Designing a minibinder for a TlpA family protein disulfide reductase

Target, a TlpA family protein disulfide reductase from Nocardioidaceae: MPQRPLRLALLALLGTLTLSACGGTTYFDSSVDGRQPALGSGWTKVKPFEITLPTDEPIDDATDPDLTGPLLVNLWASFCTPCKTELPLLAKLAKDGTLAVAGFTRDRSEDKAREALATAGVTYPNWMDNDARVAVALDGRVPINQIPSSALIRDGKVVAVHIGEFKSTKDVLEGLELK

Starting binder: QYEILREEFARFLAEEDPARAEELYDRYRSQGDNIIEQVKDGHYTFKNGLVLLRALVQEIRRRQ

Predicted structure:
Amino acid sequence: MPQRPLRLALLALLGTLTLSACGGTTYFDSSVDGRQPALGSGWTKVKPFEITLPTDEPIDDATDPDLTGPLLVNLWASFCTPCKTELPLLAKLAKDGTLAVAGFTRDRSEDKAREALATAGVTYPNWMDNDARVAVALDGRVPINQIPSSALIRDGKVVAVHIGEFKSTKDVLEGLELK
Amino acid sequence: QYEILREEFARFLAEEDPARAEELYDRYRSQGDNIIEQVKDGHYTFKNGLVLLRALVQEIRRRQ
């Protein structure tokens, strides 16, 4: 049987994956070091990148969001308990004009998504995204199967991500203070 | 049925990284199983489950 003498080659490859080239930045860049921010780590800066949001399945005639920002993009579902816990916080911030929010739900049923939005008092725009196209477009900055997750957009670019539930409006607004 | 989704997850891994497919499947099995459970619970269709499993494999590849 063939043996697998790759142990030395793997060590050499690991040695060449030094993160020193990207270690001089003030933000995390998952595309460079191959790691995601940890669940519950709060806001994490990312190397800014352009994004196009999949807005072809609007709920209740939602119109495309203004990507000039700041815009909070929120990934959620009605079957996700921590998602539903945070929705009222986001609804309050959007309603009082503090933060523009755009929601993308993994629900397969538009009726279930509408029910959850109504219960939480959400009036900011939402889209159906059962195929997780926003998470795919975030290109590894949030885990595909982790909701809730959020991204902050400024000037058409994703500049930060938040993996997991927001615990307060203060936690949401801390993302606006990132430089 | 749902065993098919596990087989497809393993197949996607083998296509992307044949040498490490078994190791990566074992390492990321719980994340794959989470997606499959959402299909079983009716939160995703079978097709949506496949899309998400393929996206998970691409995420795993990027981490390597």

All structures and outcomes here are computed predictions, so experiments might show something different.

1. Q: Binder I35 rests on target N145, and binder Y44 on target F79 and R106. With I35R+Y44L, would the complex be more or less stable? A: Less stable, by prediction, so the starting design stays. The variant cannot be placed reliably. Losing the aromatic ring or adding a charge could be responsible.

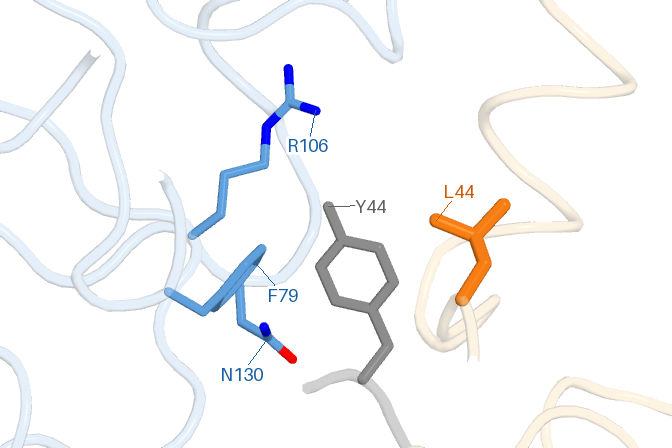
Y44L overlaid on the earlier pose near target F79, R106 and N130, with the old side chain gray, the new one orange and target residues blue. Dashes in these pictures mark polar contacts in a single prediction; the description keeps to bonds found in a majority of the models.

2. Q: Binder Q31 grazes target N145, which binder I35 also contacts. Is binding lost with Q31N+I35Y? A: Yes, predicted binding declines, and the swaps are dropped. Again the placement is uncertain. Both variants so far replace I35, hinting that it matters, though neither isolates it.

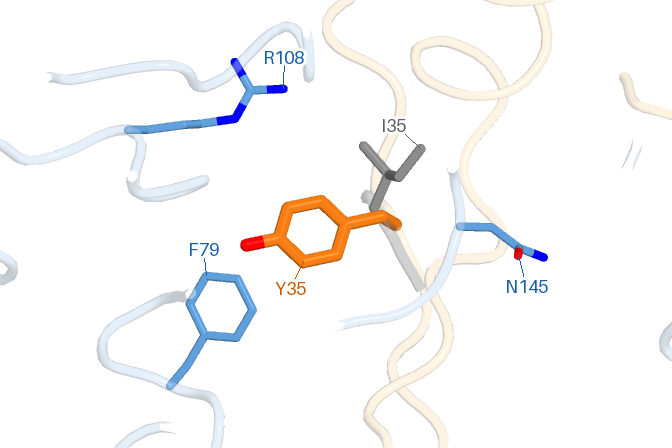
I35Y near target F79, R108 and N145.

3. Q: Binder Q38 brushes target F79, binder N48 hydrogen-bonds to target N130 and D131, and binder E59 to target Q36 and the I144 backbone. Is Q38H+N48Q+E59N better, worse or the same for binding? A: Far better in the model, making it the best design so far. The binder shifts, and its H38 lies against target F79. Binder Q48 hydrogen-bonds to the target backbone at R106 and N130, while binder N59 bonds to target Q36 and the V142 backbone. Better-matched side-chain lengths may help, but the swaps share the credit.

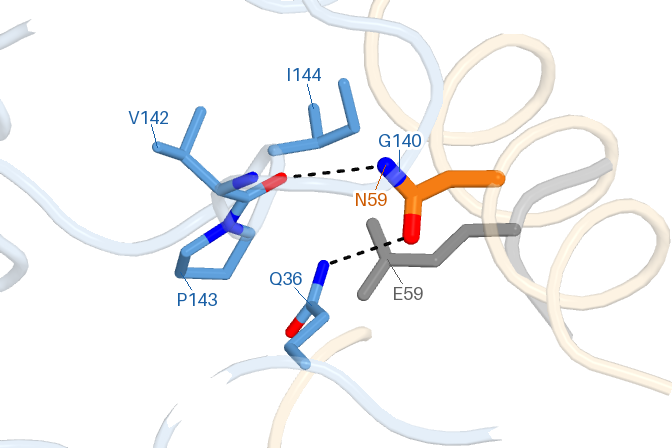
E59N near target Q36, V142 and I144.

4. Q: Binder R63 touches target G34 and hydrogen-bonds to target Q36. Would R63L make the complex more or less stable? A: More stable, as computed, and the swap is kept. Leucine nestles against target S30, G34, R35 and Q36, and binder N34 gains a hydrogen bond to target N145. Broader packing, with no positive charge beside target R35, probably outweighs arginine's lost bond.

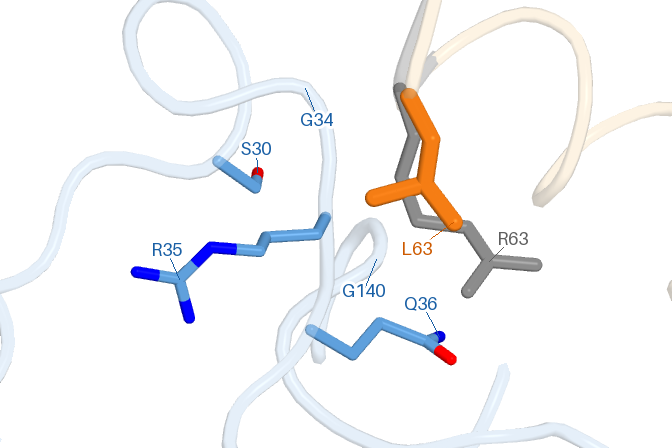
R63L near target S30, G34, R35 and Q36.

5. Q: Binder N34 bonds to target N145, binder V51 touches target D131, and binder R62 forms a salt bridge with target D139. Is binding lost with N34K+V51E+R62Y? A: Yes, predicted binding falls sharply, and nothing carries forward. No dependable arrangement emerges. Removing the salt bridge and putting an acid beside target D131 are both plausible causes.

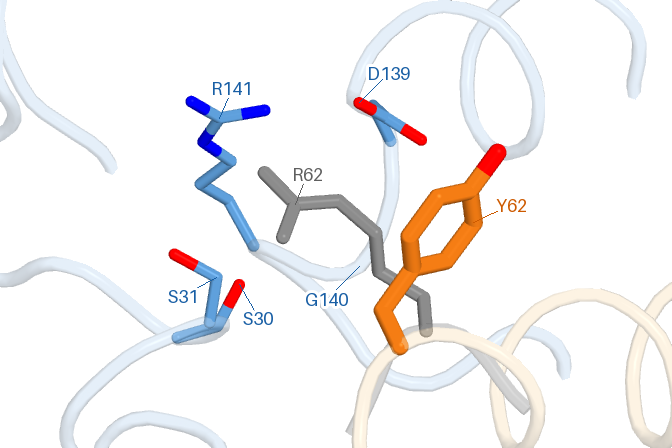
R62Y overlaid on the earlier pose near target D139, G140 and R141.

6. Q: Binder L63 contacts target S30, G34, R35 and Q36. Is L63F better, worse or the same as the best design so far? A: Worse, by prediction, so leucine stays. Phenylalanine meets only target R35 and G140, suggesting that the rigid ring cannot settle where leucine does.

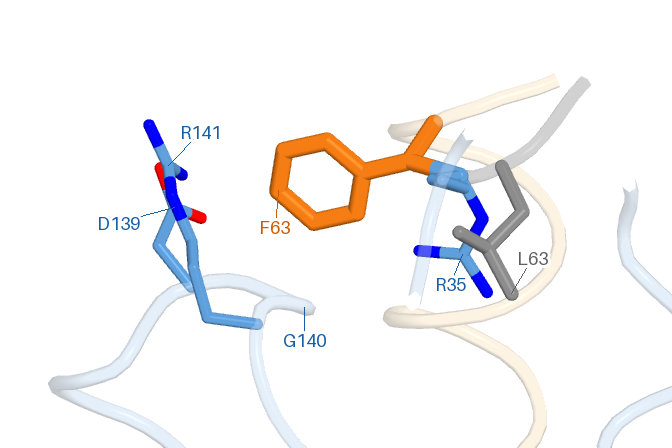
L63F near target R35 and G140, with the old binder overlaid on the new pose.

7. Q: Binder Q58 skims target V136, while binder R62 pairs with target D139. With Q58F+R62T, would the complex be more or less stable? A: Less stable in the model, so both swaps are dropped. F58 finds no lasting partner, and binder L63 loses target R35. T62 still touches target D139 but cannot form a salt bridge, which may explain the decline.

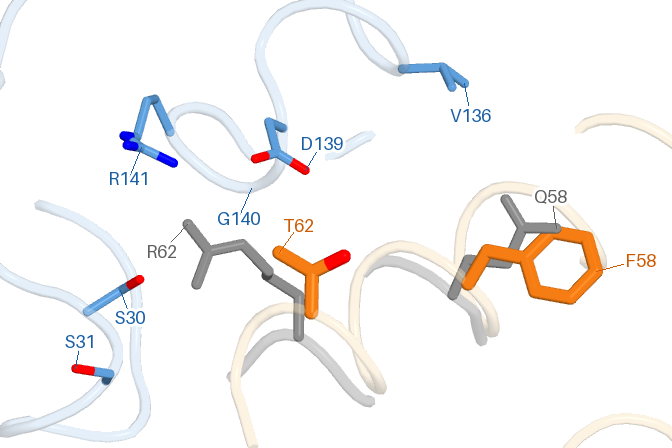
Q58F+R62T near target V136, D139 and R141.

8. Q: Binder loop residue H43 leans on target F79, and binder V51 on target D131. Is binding lost with H43N+V51A? A: No, predicted binding improves, and both swaps are kept. The smaller residues retain the same partners, so the contacts do not explain the gain.

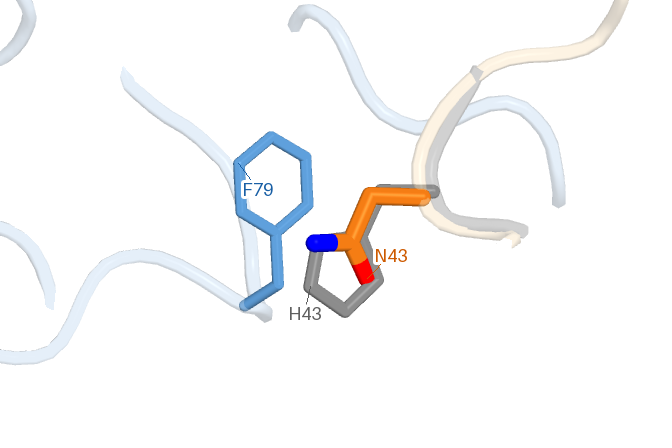
H43N beside target F79.

9. Q: Binder A55 sits against target I144, and binder R62 pairs with target D139. Is A55W+R62Y better, worse or the same for binding? A: Far worse, as computed, and it is set aside. The model finds no convincing fit. Tryptophan may crowd a space suited to alanine, while tyrosine gives up the charge pairing.

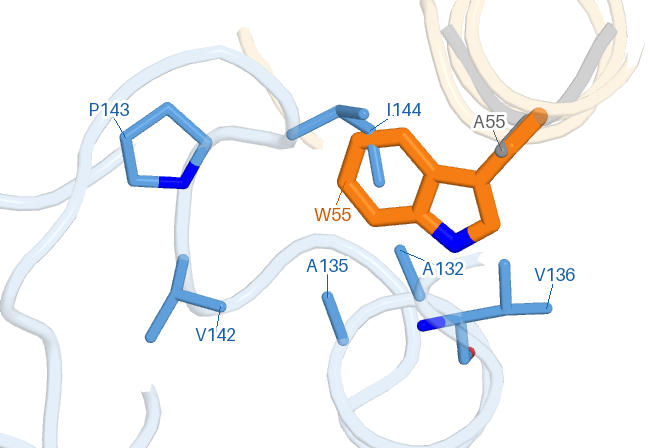
A55W overlaid on the earlier pose near target A135, V136 and I144.

10. Q: Binder N43 touches target F79. Would N43L make the complex more or less stable? A: Much less stable, by prediction, so asparagine stays. The binder's placement becomes uncertain. Histidine and asparagine are both tolerated here, so the loop may need a polar residue or a backbone shape that leucine disfavors.

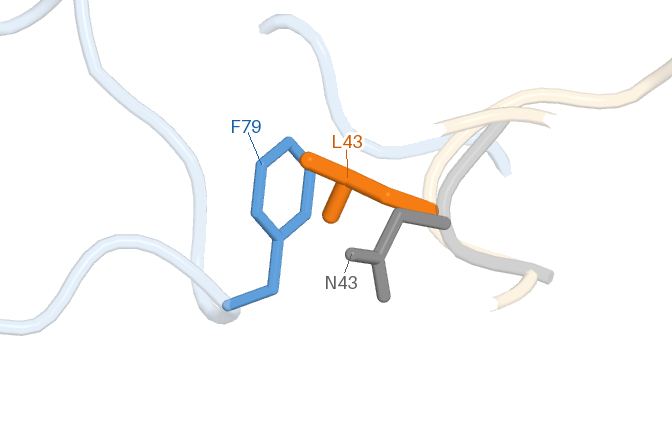
N43L overlaid on the earlier pose beside target F79.

11. Q: Binder L52 contacts target R106, D131 and A132, while binder N59 bonds to the target's V142 backbone and touches its I144. Is binding lost with L52Y+N59K? A: Yes, predicted binding drops steeply, and neither swap is kept. With no trustworthy structure, the reason is tentative: tyrosine may be too bulky, and lysine too long for that backbone bond.

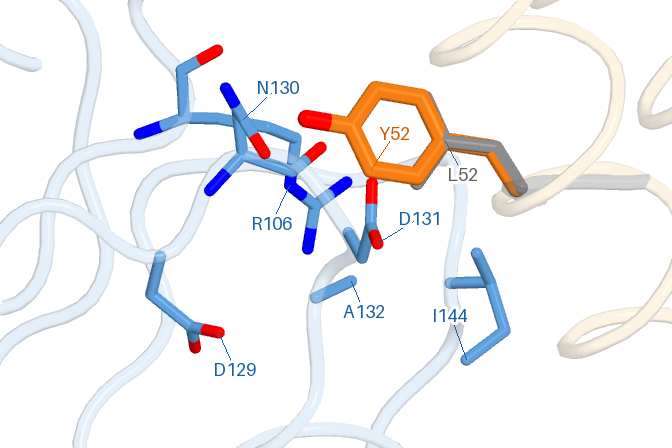
L52Y overlaid on the earlier pose near target R106, D131 and A132.

12. Q: On the binder's second helix, Q31 rests against target N145 and N34 just reaches it. Is Q31E+N34E better, worse or the same as the best design so far? A: Better in the model, and both swaps carry forward. E31 keeps its contact, and E34 hydrogen-bonds to target N145. Glutamate's longer reach at 34 may help, though neither swap is tested alone.

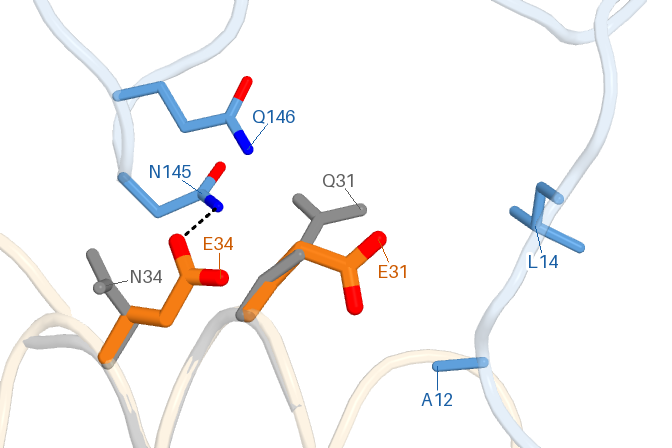
Q31E+N34E near target N145 and Q146, with the old binder overlaid on the new pose.

13. Q: Binder R27 grazes target G34 and R35, binder Q48 bonds to the target backbone at R106 and N130, and binder L52 touches target D131 and A132. With R27L+Q48E+L52I, would the complex be more or less stable? A: Much less stable, as computed, so all are dropped. The new contacts cannot be read reliably. One possible cause is that glutamate loses glutamine's hydrogen-bond donor and brings negative charge near target D131.

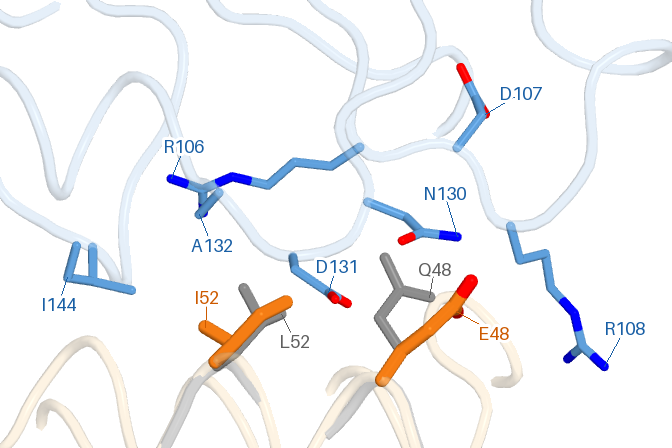
Q48E+L52I overlaid on the earlier pose near target R106, N130 and D131.

14. Q: Binder Q58 lightly touches target V136, and binder L63 spans target S30, G34, R35 and Q36. Is binding lost with Q58G+L63V? A: Yes, predicted binding declines, and the variant is discarded. G58 makes no steady contact, and V63 reaches only target R35 and Q36. Valine may be too short, and glycine may loosen the helix.

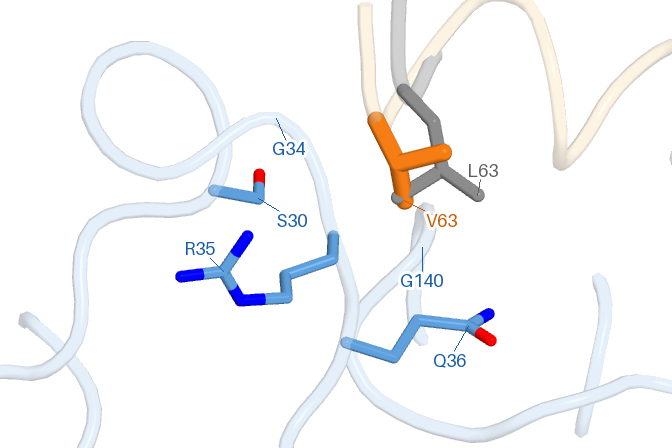
L63V near target S30, G34, R35 and Q36.

15. Q: Binder N43 meets target F79, and binder L63 lies against target S30, G34, R35 and Q36. Is N43L+L63T better, worse or the same for binding? A: Far worse, by prediction, and it is not kept. The binder shifts. Its L43 still meets target F79, but its T63 touches only target G140, and binder E31 and L56 lose target N145 and I144, respectively. N43L is already damaging alone, so threonine's share is unclear.

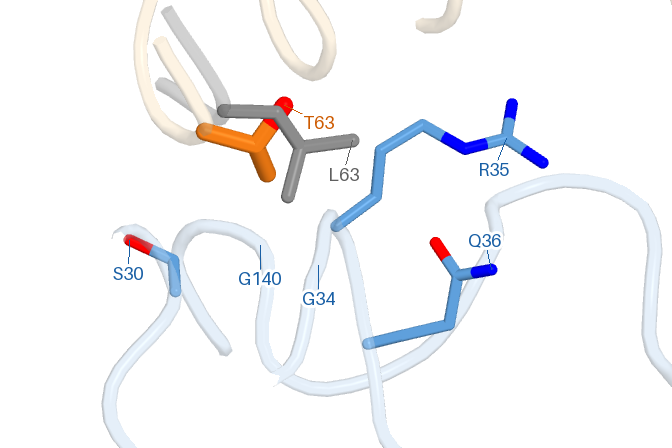
L63T near target R35, Q36 and G140.

The overall best is variant 12, which carries Q31E+N34E+Q38H+H43N+N48Q+V51A+E59N+R63L. It is predicted to bind far better than the start, with a confidently modelled interface.

Final binder: QYEILREEFARFLAEEDPARAEELYDRYRSEGDEIIEHVKDGNYTFKQGLALLRALVQNIRRLQ

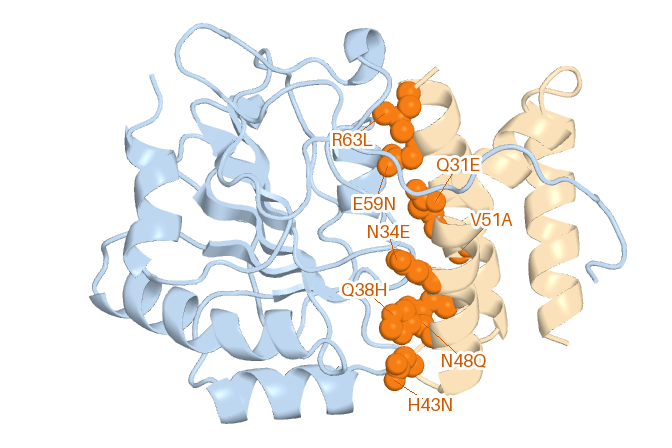
The whole final complex, with the target pale blue, the binder pale orange and side chains that differ from the start as orange spheres.

On the binder's third helix, the predictions favor neutral amides, Q48 and N59, that hydrogen-bond to the target backbone. They also favor small A51 and A55 alongside L52 and L56, together covering target D131, A132 and I144. Binder R62 supplies the salt bridge to target D139, and leucine at 63 fits the target's S30 and G34–Q36 patch best among the residues tried.

On the binder's second helix and the following loop, E31, E34 and I35 meet target N145, while H38, N43 and Y44 gather around target F79.

Single swaps argue against leucine at binder position 43 and arginine or phenylalanine at 63. Less directly, combined swaps argue against bulky rings at 52 and 55, acids at 48 and 51, and giving up binder I35 or R62.